# A nanobody against a DUF1292 domain: working through the interface

A tryptophan on one of the target's strands offers its broad indole ring to a binder, in a site that also holds tyrosines, leucines and many acidic side chains. The target is a DUF1292 domain-containing protein from Negativicutes, possibly one domain of it, and the binder is a 125-residue nanobody.

Target sequence: MKVRYIGPNQGVDAFTSNKIYAVVGVKVPWIKIIDDSGEDYVYLINEPRLLDSEVSGKFEIVEDDENGTLKKAFDEAKKWANPN

Starting nanobody: QVQLQESGGGLVQAGGSLRLSCAASGRTDGIALMGWFRQAPGKEREFVATIIWSTGRTYYTDSVKGRFTISRDNAKNTVYLQMNSLKPDDTAVYYCAASLIFRFRIGGSDPDQYWGQGTQVTVSS

Structure prediction before any mutation:
Amino acid sequence: MKVRYIGPNQGVDAFTSNKIYAVVGVKVPWIKIIDDSGEDYVYLINEPRLLDSEVSGKFEIVEDDENGTLKKAFDEAKKWANPN
Amino acid sequence: QVQLQESGGGLVQAGGSLRLSCAASGRTDGIALMGWFRQAPGKEREFVATIIWSTGRTYYTDSVKGRFTISRDNAKNTVYLQMNSLKPDDTAVYYCAASLIFRFRIGGSDPDQYWGQGTQVTVSS
């Protein structure tokens, strides 16, 4: 499973604009990604940023698994962004 | 350095309520996220709820949504977990967590994240 990060660069060790990242797990609201540090971290699917002062980017699905795991998780996360 | 102290755990009957508290002390001015995780015997630590410190926006795992409410008191650097309609499956050690950045490493260490010692919650049928 892979996502593209769309948005401003996040620090020196989190996300680079337009870079593709491996997804190693997902459990809403969290997505587990091998980020620019080379380590696995969980990020909020709806608010991918490193610092509170930074503008969040977003993730775009590049590669999903045969069960649509990322698609299902991203659809569920949208309900949290728009709770009503 | 941030120290986290949980309180409010205990034994409760199914359908009952408990309120957990987590007080943060030390260098707390940089906290970005606080939240609760739990671990039942023989299981991995799992996410329960988190609150974004600057905005108060909250997120919950599905199994607690509508029953648990996370809240904060900025003046006390304290986060709360109000647990209603408790079920035996909610039995676990509940850990407070804090992060200085908008990421976590579950099951590992990170210099920007801190864990409390845990508080036992037991829900009897």

All structures and binding outcomes here come from computation, and none from experiment. Numbering runs sequentially along each chain, not by an antibody scheme. Each trial alters the parent sequence, meaning the leading design at that point. Swaps are always in the nanobody, and their contact partners belong to the target.

## The CDR2 and CDR3 contacts

### Trial 1

Problem. Ser54 hydrogen-bonds to target Asp52. Tyr59 rests against Pro29, Leu44 and Trp80 and hydrogen-bonds to Glu47. Arg103 forms salt bridges with Asp13 and Asp35, hydrogen-bonds to Tyr43 and lies against Tyr41 and Leu50. What follows from Ser54→Phe, Tyr59→Ile and Arg103→Tyr?

Solution. Predicted affinity decreases sharply, and no reliable complex emerges. None of the new side chains can reproduce its predecessor's full polar role. The lost arginine charge is a plausible cause, though no swap is isolated.

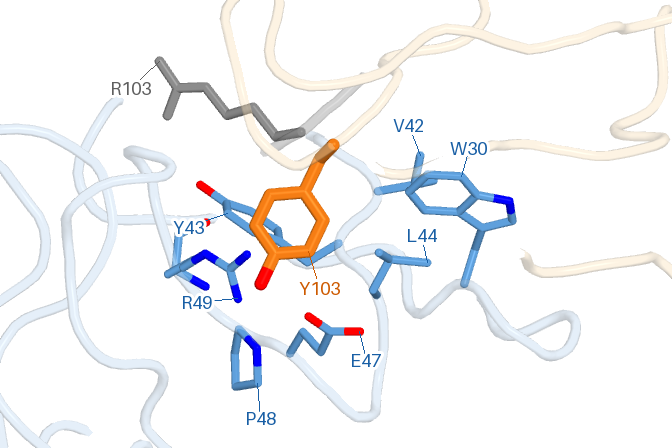
Arg103→Tyr, overlaid on the parent's pose near target Val42, Tyr43 and Leu44, with the old side chain gray, the new one orange and target residues blue. Only one of the repeated predictions is pictured each time, with dashes for its possible hydrogen bonds; the discussion ignores those that don't recur across predictions.

### Trial 2

Problem. Phe102 touches target Leu44, Arg49, Leu50 and Asp52, and Phe104 touches Trp30. Their backbones hydrogen-bond to those of Leu50 and Val42, respectively. How do Phe102→Trp and Phe104→Ser fare alongside Ser54→Asn, at the Asp52 contact?

Solution. The combination is predicted to impair binding severely, leaving the pose uncertain. Tryptophan may crowd its site, while serine offers Trp30 little nonpolar surface.

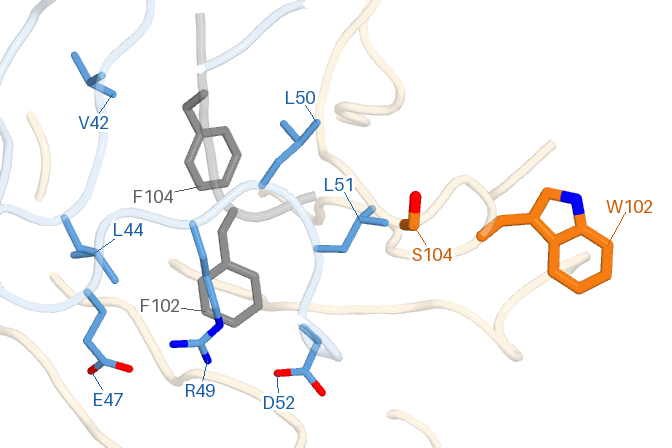
Phe102→Trp and Phe104→Ser, overlaid on the parent's pose near target Val42, Leu44 and Leu50.

### Trial 3

Problem. Ile52 only grazes target Leu44, Glu47, Arg49 and Asp52. Tyr59 hydrogen-bonds to Glu47, and Arg103 bridges Asp13 and Asp35. What do Ile52→Pro, Tyr59→Phe and Arg103→Lys do?

Solution. Predicted affinity falls steeply, with no dependable placement of the nanobody. Lysine keeps the charge but lacks arginine's flat, multi-donor guanidinium group. Phenylalanine lacks the hydroxyl, and proline may distort CDR2, so any of them could be responsible.

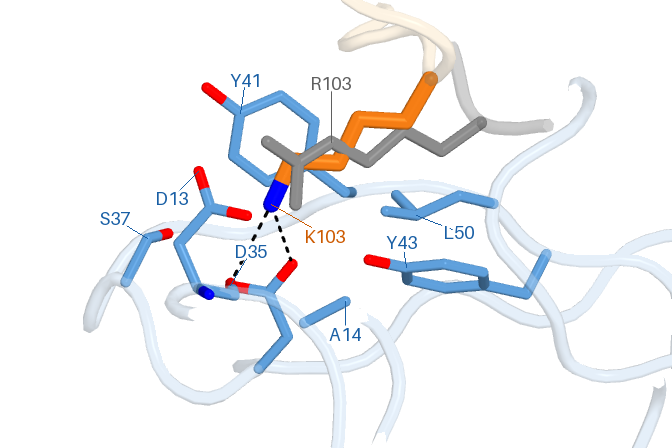
Arg103→Lys with target Asp13, Asp35, Tyr41 and Tyr43.

### Trial 4

Problem. Ile101 leans on target Leu50. Arg105 pairs with Glu39 and Asp40 and lies along Tyr41, to which Asp110 hydrogen-bonds. What is the effect of Ile101→Tyr, Arg105→Gly and Asp110→Glu?

Solution. These swaps are predicted to impair binding greatly, and the model settles on no clear pose. Glycine removes the side chain covering Tyr41 and may loosen CDR3, while the other swaps add bulk.

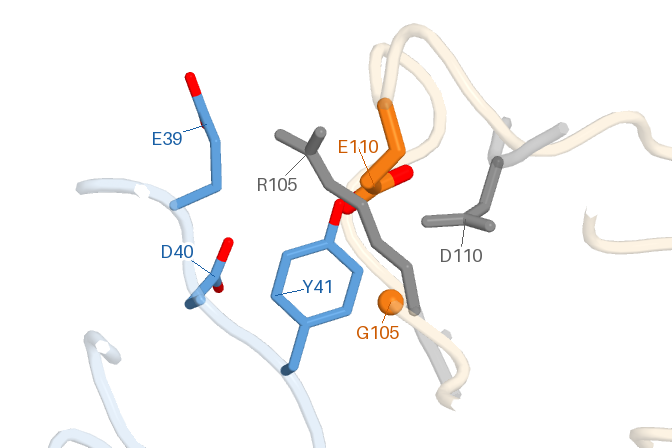
Arg105→Gly and Asp110→Glu with target Glu39, Asp40 and Tyr41.

### Trial 5

Problem. Tyr59 covers target Pro29, Leu44 and Trp80, Ile101 meets Leu50, and Asp110 meets Tyr41. How does the design respond to Tyr59→Lys, Ile101→Leu and Asp110→Gly?

Solution. Predicted affinity drops far below the parent's, and the binding mode is unresolved. Lysine could pair with target Glu47, but is probably a poor substitute for a ring on this nonpolar patch. The other swaps may contribute.

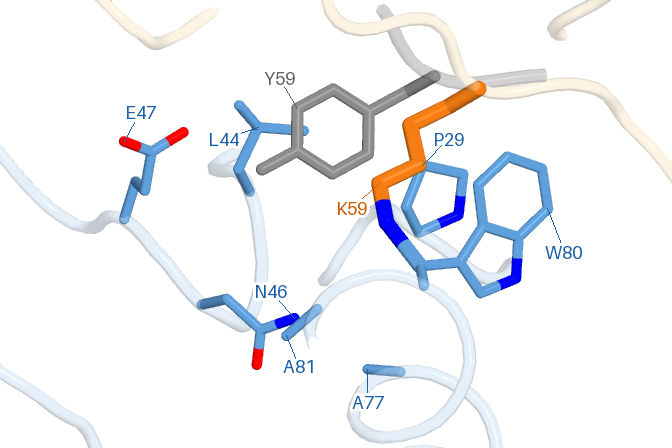
Tyr59→Lys with target Pro29, Leu44, Glu47 and Trp80.

## The target's Leu50 loop and nearby acids

### Trial 6

Problem. Phe102 sits among target Leu44, Arg49, Leu50 and Asp52, with a backbone hydrogen bond to Leu50. What happens with Phe102→Met alone?

Solution. The swap is predicted to improve binding, and the variant becomes the parent sequence. Met102 gives up Leu44 but keeps the other contacts. Nanobody Ile52 now reaches Leu44, Ala32 meets target Asp52, and Tyr60 meets Trp80. A flexible, unbranched side chain probably lets the surrounding surfaces settle closer.

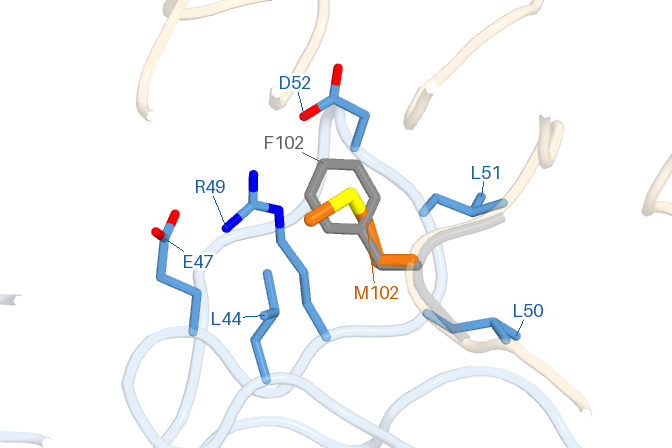
Phe102→Met with target Leu44, Arg49, Leu50 and Asp52.

### Trial 7

Problem. Ile52 now touches target Leu44. Arg105 engages Glu39, Asp40 and Tyr41, and Ile106 touches Val42. What comes of Ile52→His, Arg105→Asn and Ile106→Val?

Solution. A large decrease in predicted affinity results. His52 trades Leu44 for a hydrogen bond to target Asp52, Asn105 retains only Tyr41, and Val106 keeps Val42. Nanobody Ala32 loses Asp52, and Arg57 loses its bond to the Trp80 backbone. The new hydrogen bond apparently cannot offset these losses.

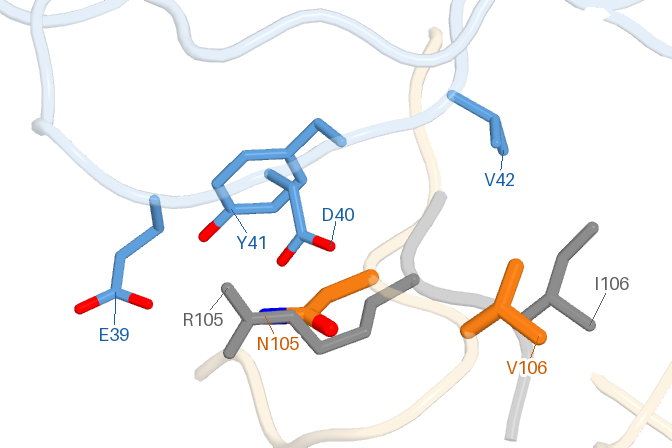
Arg105→Asn and Ile106→Val with target Glu39, Asp40, Tyr41 and Val42.

### Trial 8

Problem. Ile52 contacts target Leu44, Arg57 pairs with Glu47 and bonds to the Trp80 backbone, and Arg103 pairs with Asp13 and Asp35. Where do Ile52→Trp, Arg57→Lys and Arg103→Leu lead?

Solution. They are predicted to impair binding heavily, and no trustworthy pose is found. Leucine would leave the target's aspartates without their positive partner, although a bulky Trp52 or a shorter Lys57 could also matter.

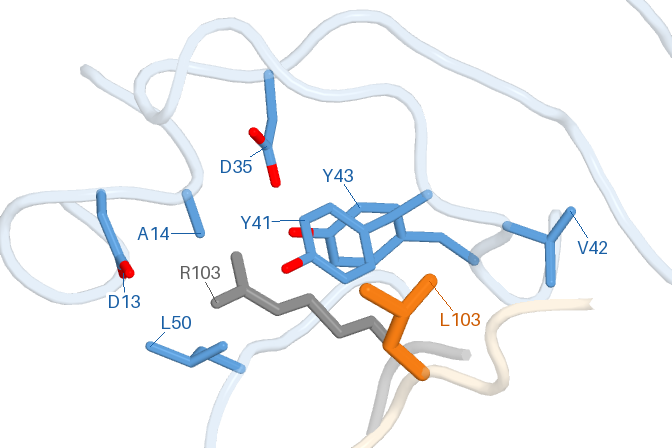
Arg103→Leu, overlaid on the parent's pose near target Asp13, Asp35 and Tyr43.

## The target strand around Tyr41 and Val42

### Trial 9

Problem. Phe104 makes a backbone hydrogen bond with target Val42, and in the starting design also touches Trp30. What does Phe104→Asp do by itself?

Solution. Predicted affinity plunges, and the complex can no longer be modelled with confidence. Aspartate has the same backbone groups, so the side chain matters. A carboxylate is probably costly to bury in these nonpolar surroundings on an already acidic target.

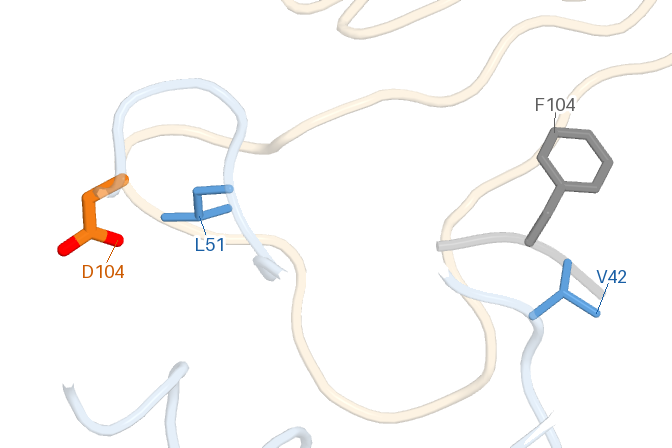
Phe104→Asp, overlaid on the parent's pose near target Val42 and Leu51.

### Trial 10

Problem. Ile101 touches target Leu50, Asp110 hydrogen-bonds to Tyr41, and Asp112 has no lasting contact. How do Ile101→Asn, Asp110→Ser and Asp112→Asn compare with the parent?

Solution. Predicted affinity increases, and all three swaps enter the parent sequence. Asn101 still touches Leu50, Ser110 still bonds to Tyr41, and Asn112 stays clear, so the contacts do not explain the gain. Removing the aspartates may ease local repulsion from the target's acidic strand.

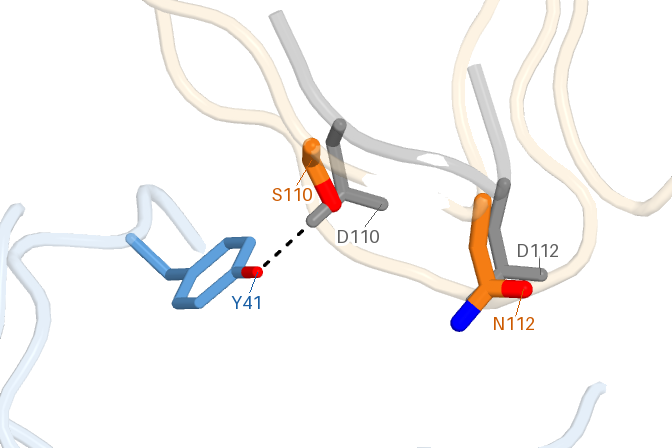
Asp110→Ser and Asp112→Asn with target Tyr41.

### Trial 11

Problem. Met102 lies against target Arg49, Leu50 and Asp52, Phe104 against Trp30, and Arg105 against Tyr41 while pairing with Glu39 and Asp40. What results from Met102→Trp, Phe104→Val and Arg105→Asn?

Solution. The set is predicted to impair binding substantially. Trp102 adds Leu44, Glu47, Leu51 and a hydrogen bond to Asp52. However, Val104 misses Trp30, Asn105 keeps only Tyr41, and nanobody Ala32 and Tyr60 lose their contacts. Extra contact at one position seemingly cannot repay losses across the interface.

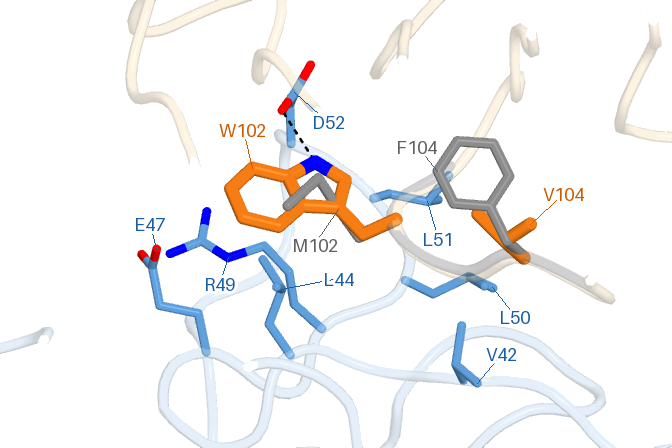
Met102→Trp and Phe104→Val with target Val42, Leu44, Leu50 and Asp52.

### Trial 12

Problem. Phe104 touches target Trp30 and bonds through its backbone to Val42. What is the effect of Phe104→Leu?

Solution. Predicted affinity is essentially unchanged, and the parent stays. Leu104 keeps both interactions. Nanobody Thr50 loses Trp30, while Tyr59 and Arg105 add contacts with Glu47 and the Asp40 backbone. A sizeable nonpolar side chain seems sufficient here, even without a ring.

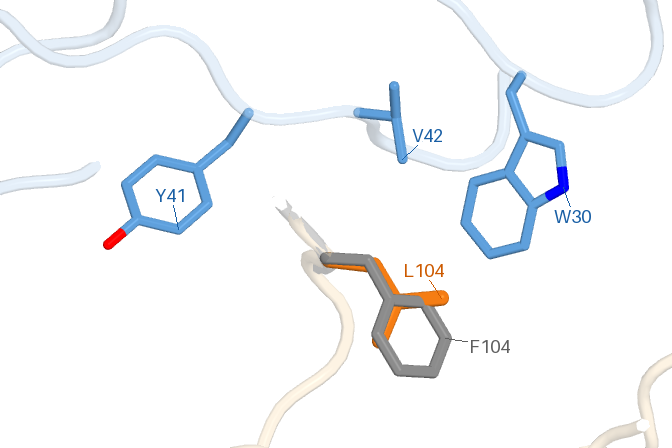
Phe104→Leu with target Trp30, Tyr41 and Val42.

### Trial 13

Problem. Leu33 in CDR1 just brushes target Trp30, Arg105 forms salt bridges with Glu39 and Asp40, and Ser110 hydrogen-bonds to Tyr41. What follows from Leu33→Met, Arg105→Leu and Ser110→Ala?

Solution. Binding is predicted to stay about level, so the parent is retained. Met33 reaches Trp30, Leu105 rests against Asp40 and Tyr41, and Ala110 still touches Tyr41. The salt bridges, the hydrogen bond and nanobody Tyr60's contact with Trp80 disappear. Either they contribute little or the new nonpolar contacts compensate.

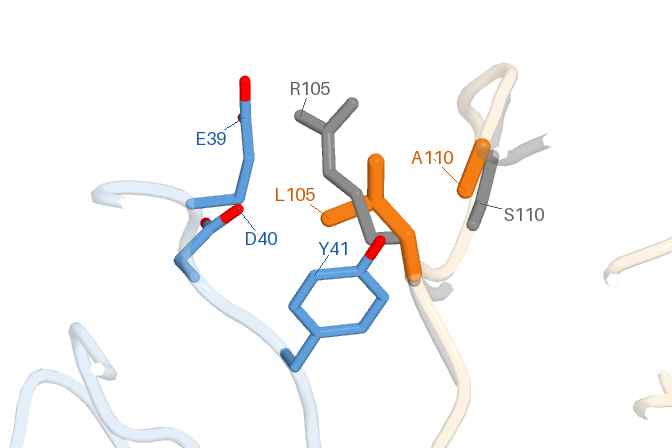
Arg105→Leu and Ser110→Ala with target Glu39, Asp40 and Tyr41.

### Trial 14

Problem. Leu33 and Thr58 make only glancing contact with target Trp30 and Trp80, respectively, while Arg105 spans Glu39, Asp40 and Tyr41. How do Leu33→Tyr, Thr58→Arg and Arg105→Phe fare?

Solution. Predicted affinity decreases drastically, with no credible bound arrangement. Since the previous variant manages without Arg105's charge, poorly fitting bulk is a likelier explanation, though its location is unclear.

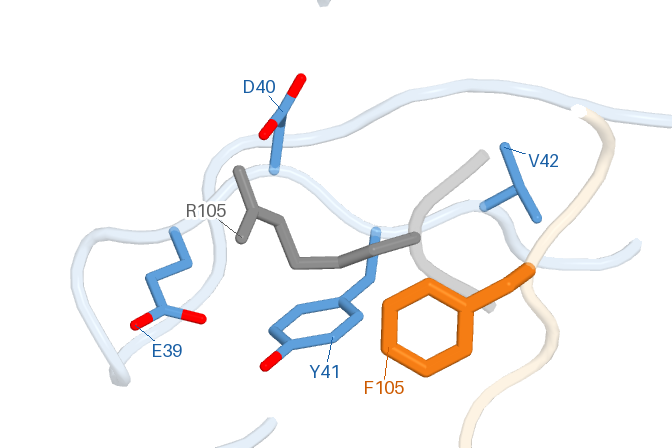
Arg105→Phe with target Glu39, Asp40, Tyr41 and Val42.

## The side chains facing target Leu50

### Trial 15

Problem. Met102 contacts target Arg49, Leu50 and Asp52. What does Met102→Tyr alone do?

Solution. It is predicted to impair binding. Tyr102 keeps the backbone bond to Leu50, adds hydrogen bonds to Arg49 and Asp52, and touches Leu51, but nanobody Ala32 loses Asp52. As with phenylalanine, a rigid ring may hinder close fit, and new hydrogen bonds must also pay for displacing water.

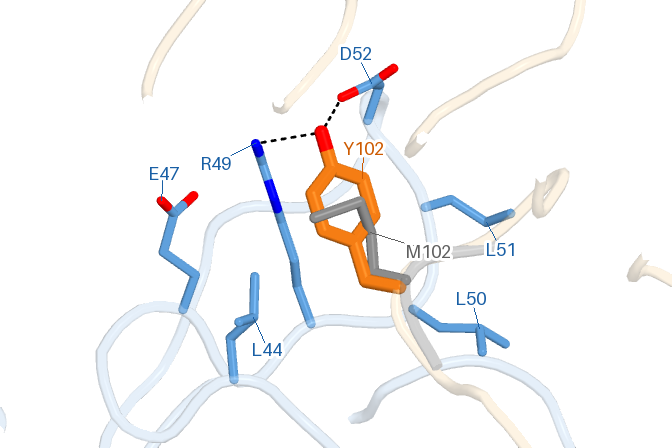
Met102→Tyr with target Arg49, Leu50, Leu51 and Asp52.

### Trial 16

Problem. Asn101 rests against target Leu50. How does the design respond to Asn101→Asp?

Solution. Predicted affinity hardly moves, and the parent stands. Asp101 keeps the Leu50 contact. Its charge probably remains exposed to water, which suggests that the cost of an acid depends on where it sits.

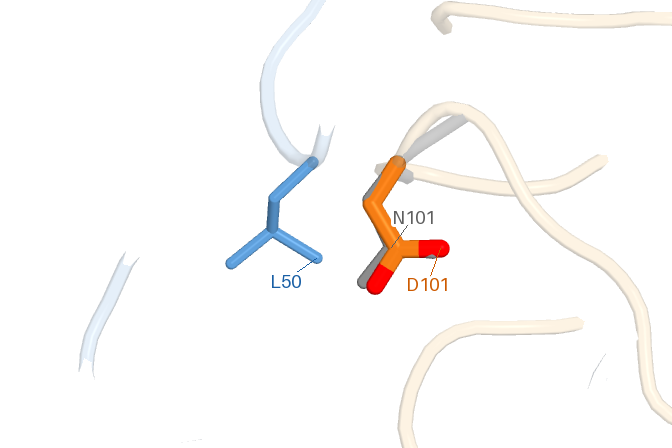
Asn101→Asp with target Leu50.

## The surface around target Trp30

### Trial 17

Problem. Phe104 meets target Trp30 and the Val42 backbone, while Thr55 and Ser109 have no persistent contacts. What happens with Thr55→Ser, Phe104→Tyr and Ser109→Pro?

Solution. Together they are predicted to improve binding, and this variant becomes the parent sequence. Tyr104 preserves both interactions, Ser55 and Pro109 stay off the target, and nanobody Tyr60 loses Trp80. The contacts leave the gain unexplained. Proline may stiffen CDR3 in a useful shape, but no swap can be credited individually.

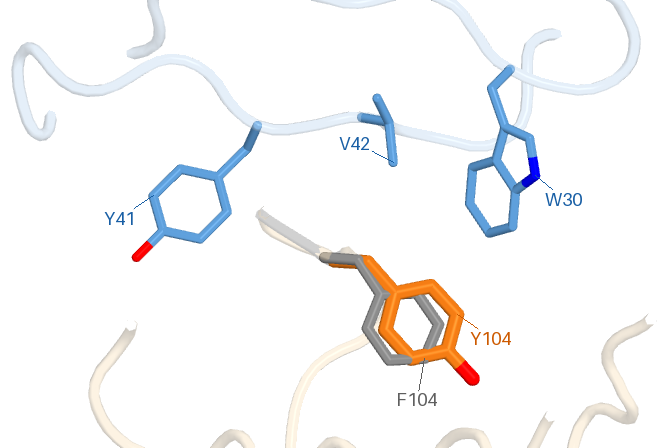
Phe104→Tyr with target Trp30, Tyr41 and Val42.

### Trial 18

Problem. Leu33 skims target Trp30, Ser54 hydrogen-bonds to Asp52, and Met102 contacts Arg49, Leu50 and Asp52. What comes of Leu33→Phe, Ser54→Asn and Met102→Leu?

Solution. Predicted affinity decreases greatly. Phe33 and Asn54 hold no stable contact, and Leu102 retains only Arg49, losing the backbone bond to Leu50. Nanobody Ser110 leaves Tyr41, although Tyr104 gains side-chain contact with Val42. Branched leucine or the larger residue at 54 may dislodge the nanobody from the target's loop.

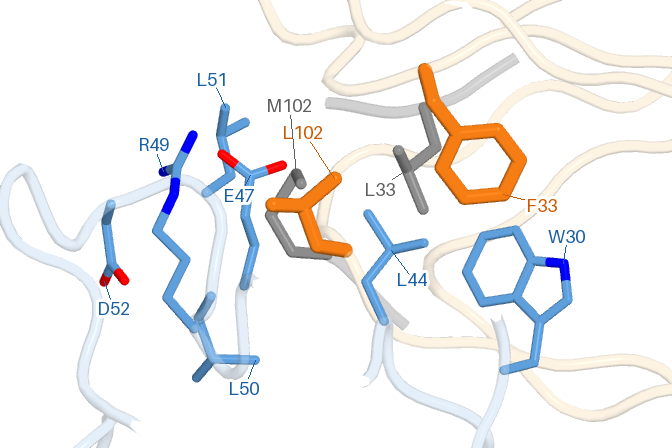
Met102→Leu and Leu33→Phe with target Trp30, Arg49, Leu50 and Asp52.

### Trial 19

Problem. Tyr59 touches target Pro29 and Leu44 and hydrogen-bonds to Glu47. Tyr104 meets Trp30, and Ser110 hydrogen-bonds to Tyr41. What do Tyr59→Asn, Tyr104→Leu and Ser110→Thr do?

Solution. They are predicted to impair binding by a wide margin. Asn59 keeps only Pro29, Leu104 keeps its backbone bond but misses Trp30, and Thr110 touches Tyr41 without a hydrogen bond. Earlier variants tolerate leucine at 104 and the loss of the Tyr41 bond, so Tyr59→Asn is the leading suspect, though it is not isolated.

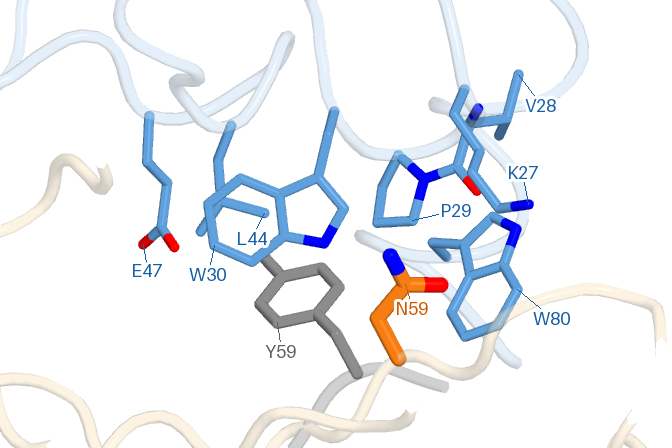
Tyr59→Asn with target Pro29, Trp30, Leu44 and Glu47.

## The whole interface

The overall best design comes from trial 17 and carries Thr55→Ser, Ile101→Asn, Phe102→Met, Phe104→Tyr, Ser109→Pro, Asp110→Ser and Asp112→Asn. Its predicted binding is far better than the starting nanobody's, and its interface is modelled with confidence.

Final nanobody: QVQLQESGGGLVQAGGSLRLSCAASGRTDGIALMGWFRQAPGKEREFVATIIWSSGRTYYTDSVKGRFTISRDNAKNTVYLQMNSLKPDDTAVYYCAASLNMRYRIGGPSPNQYWGQGTQVTVSS

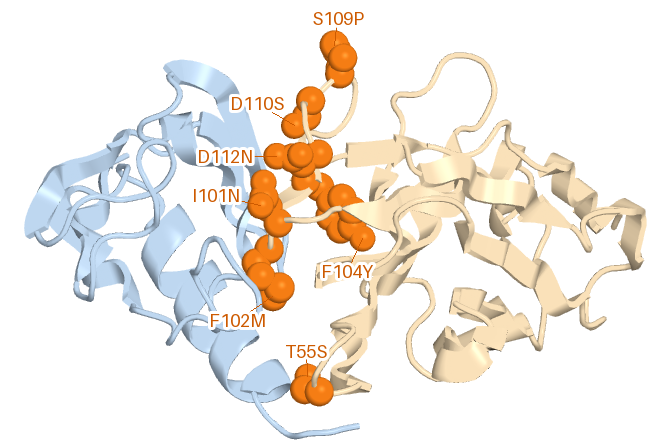
The final complex, with the target pale blue, the nanobody pale orange and side chains that differ from the start as orange spheres.

The predictions favor a CDR3 held by backbone hydrogen bonds from position 102 to target Leu50 and from 104 to target Val42. Flexible methionine suits 102 better than phenylalanine or tyrosine. Position 104 wants a substantial, largely nonpolar side chain against target Trp30, such as tyrosine, phenylalanine or leucine. Between them, Arg103 pairs with target Asp13 and Asp35.

In CDR2, the predictions favor keeping Tyr59 against target Pro29, Leu44 and Glu47, Ile52 against Leu44, Ser54 bonded to Asp52, and Arg57 paired with Glu47. Every variant altering these residues or Arg103 has much lower predicted affinity, though always with other swaps present. Framework Phe47 covers target Pro29 and Trp30, and framework Glu46 pairs with Lys27, but neither is tested.

There is more latitude at 101, which accepts asparagine or aspartate, and at 105, where leucine can replace arginine in one combination. Small neutral residues at 110 and proline at 109 appear in favored designs. The predictions argue against an acid at 104, rings at 102, and enlarging a side chain merely to add contacts.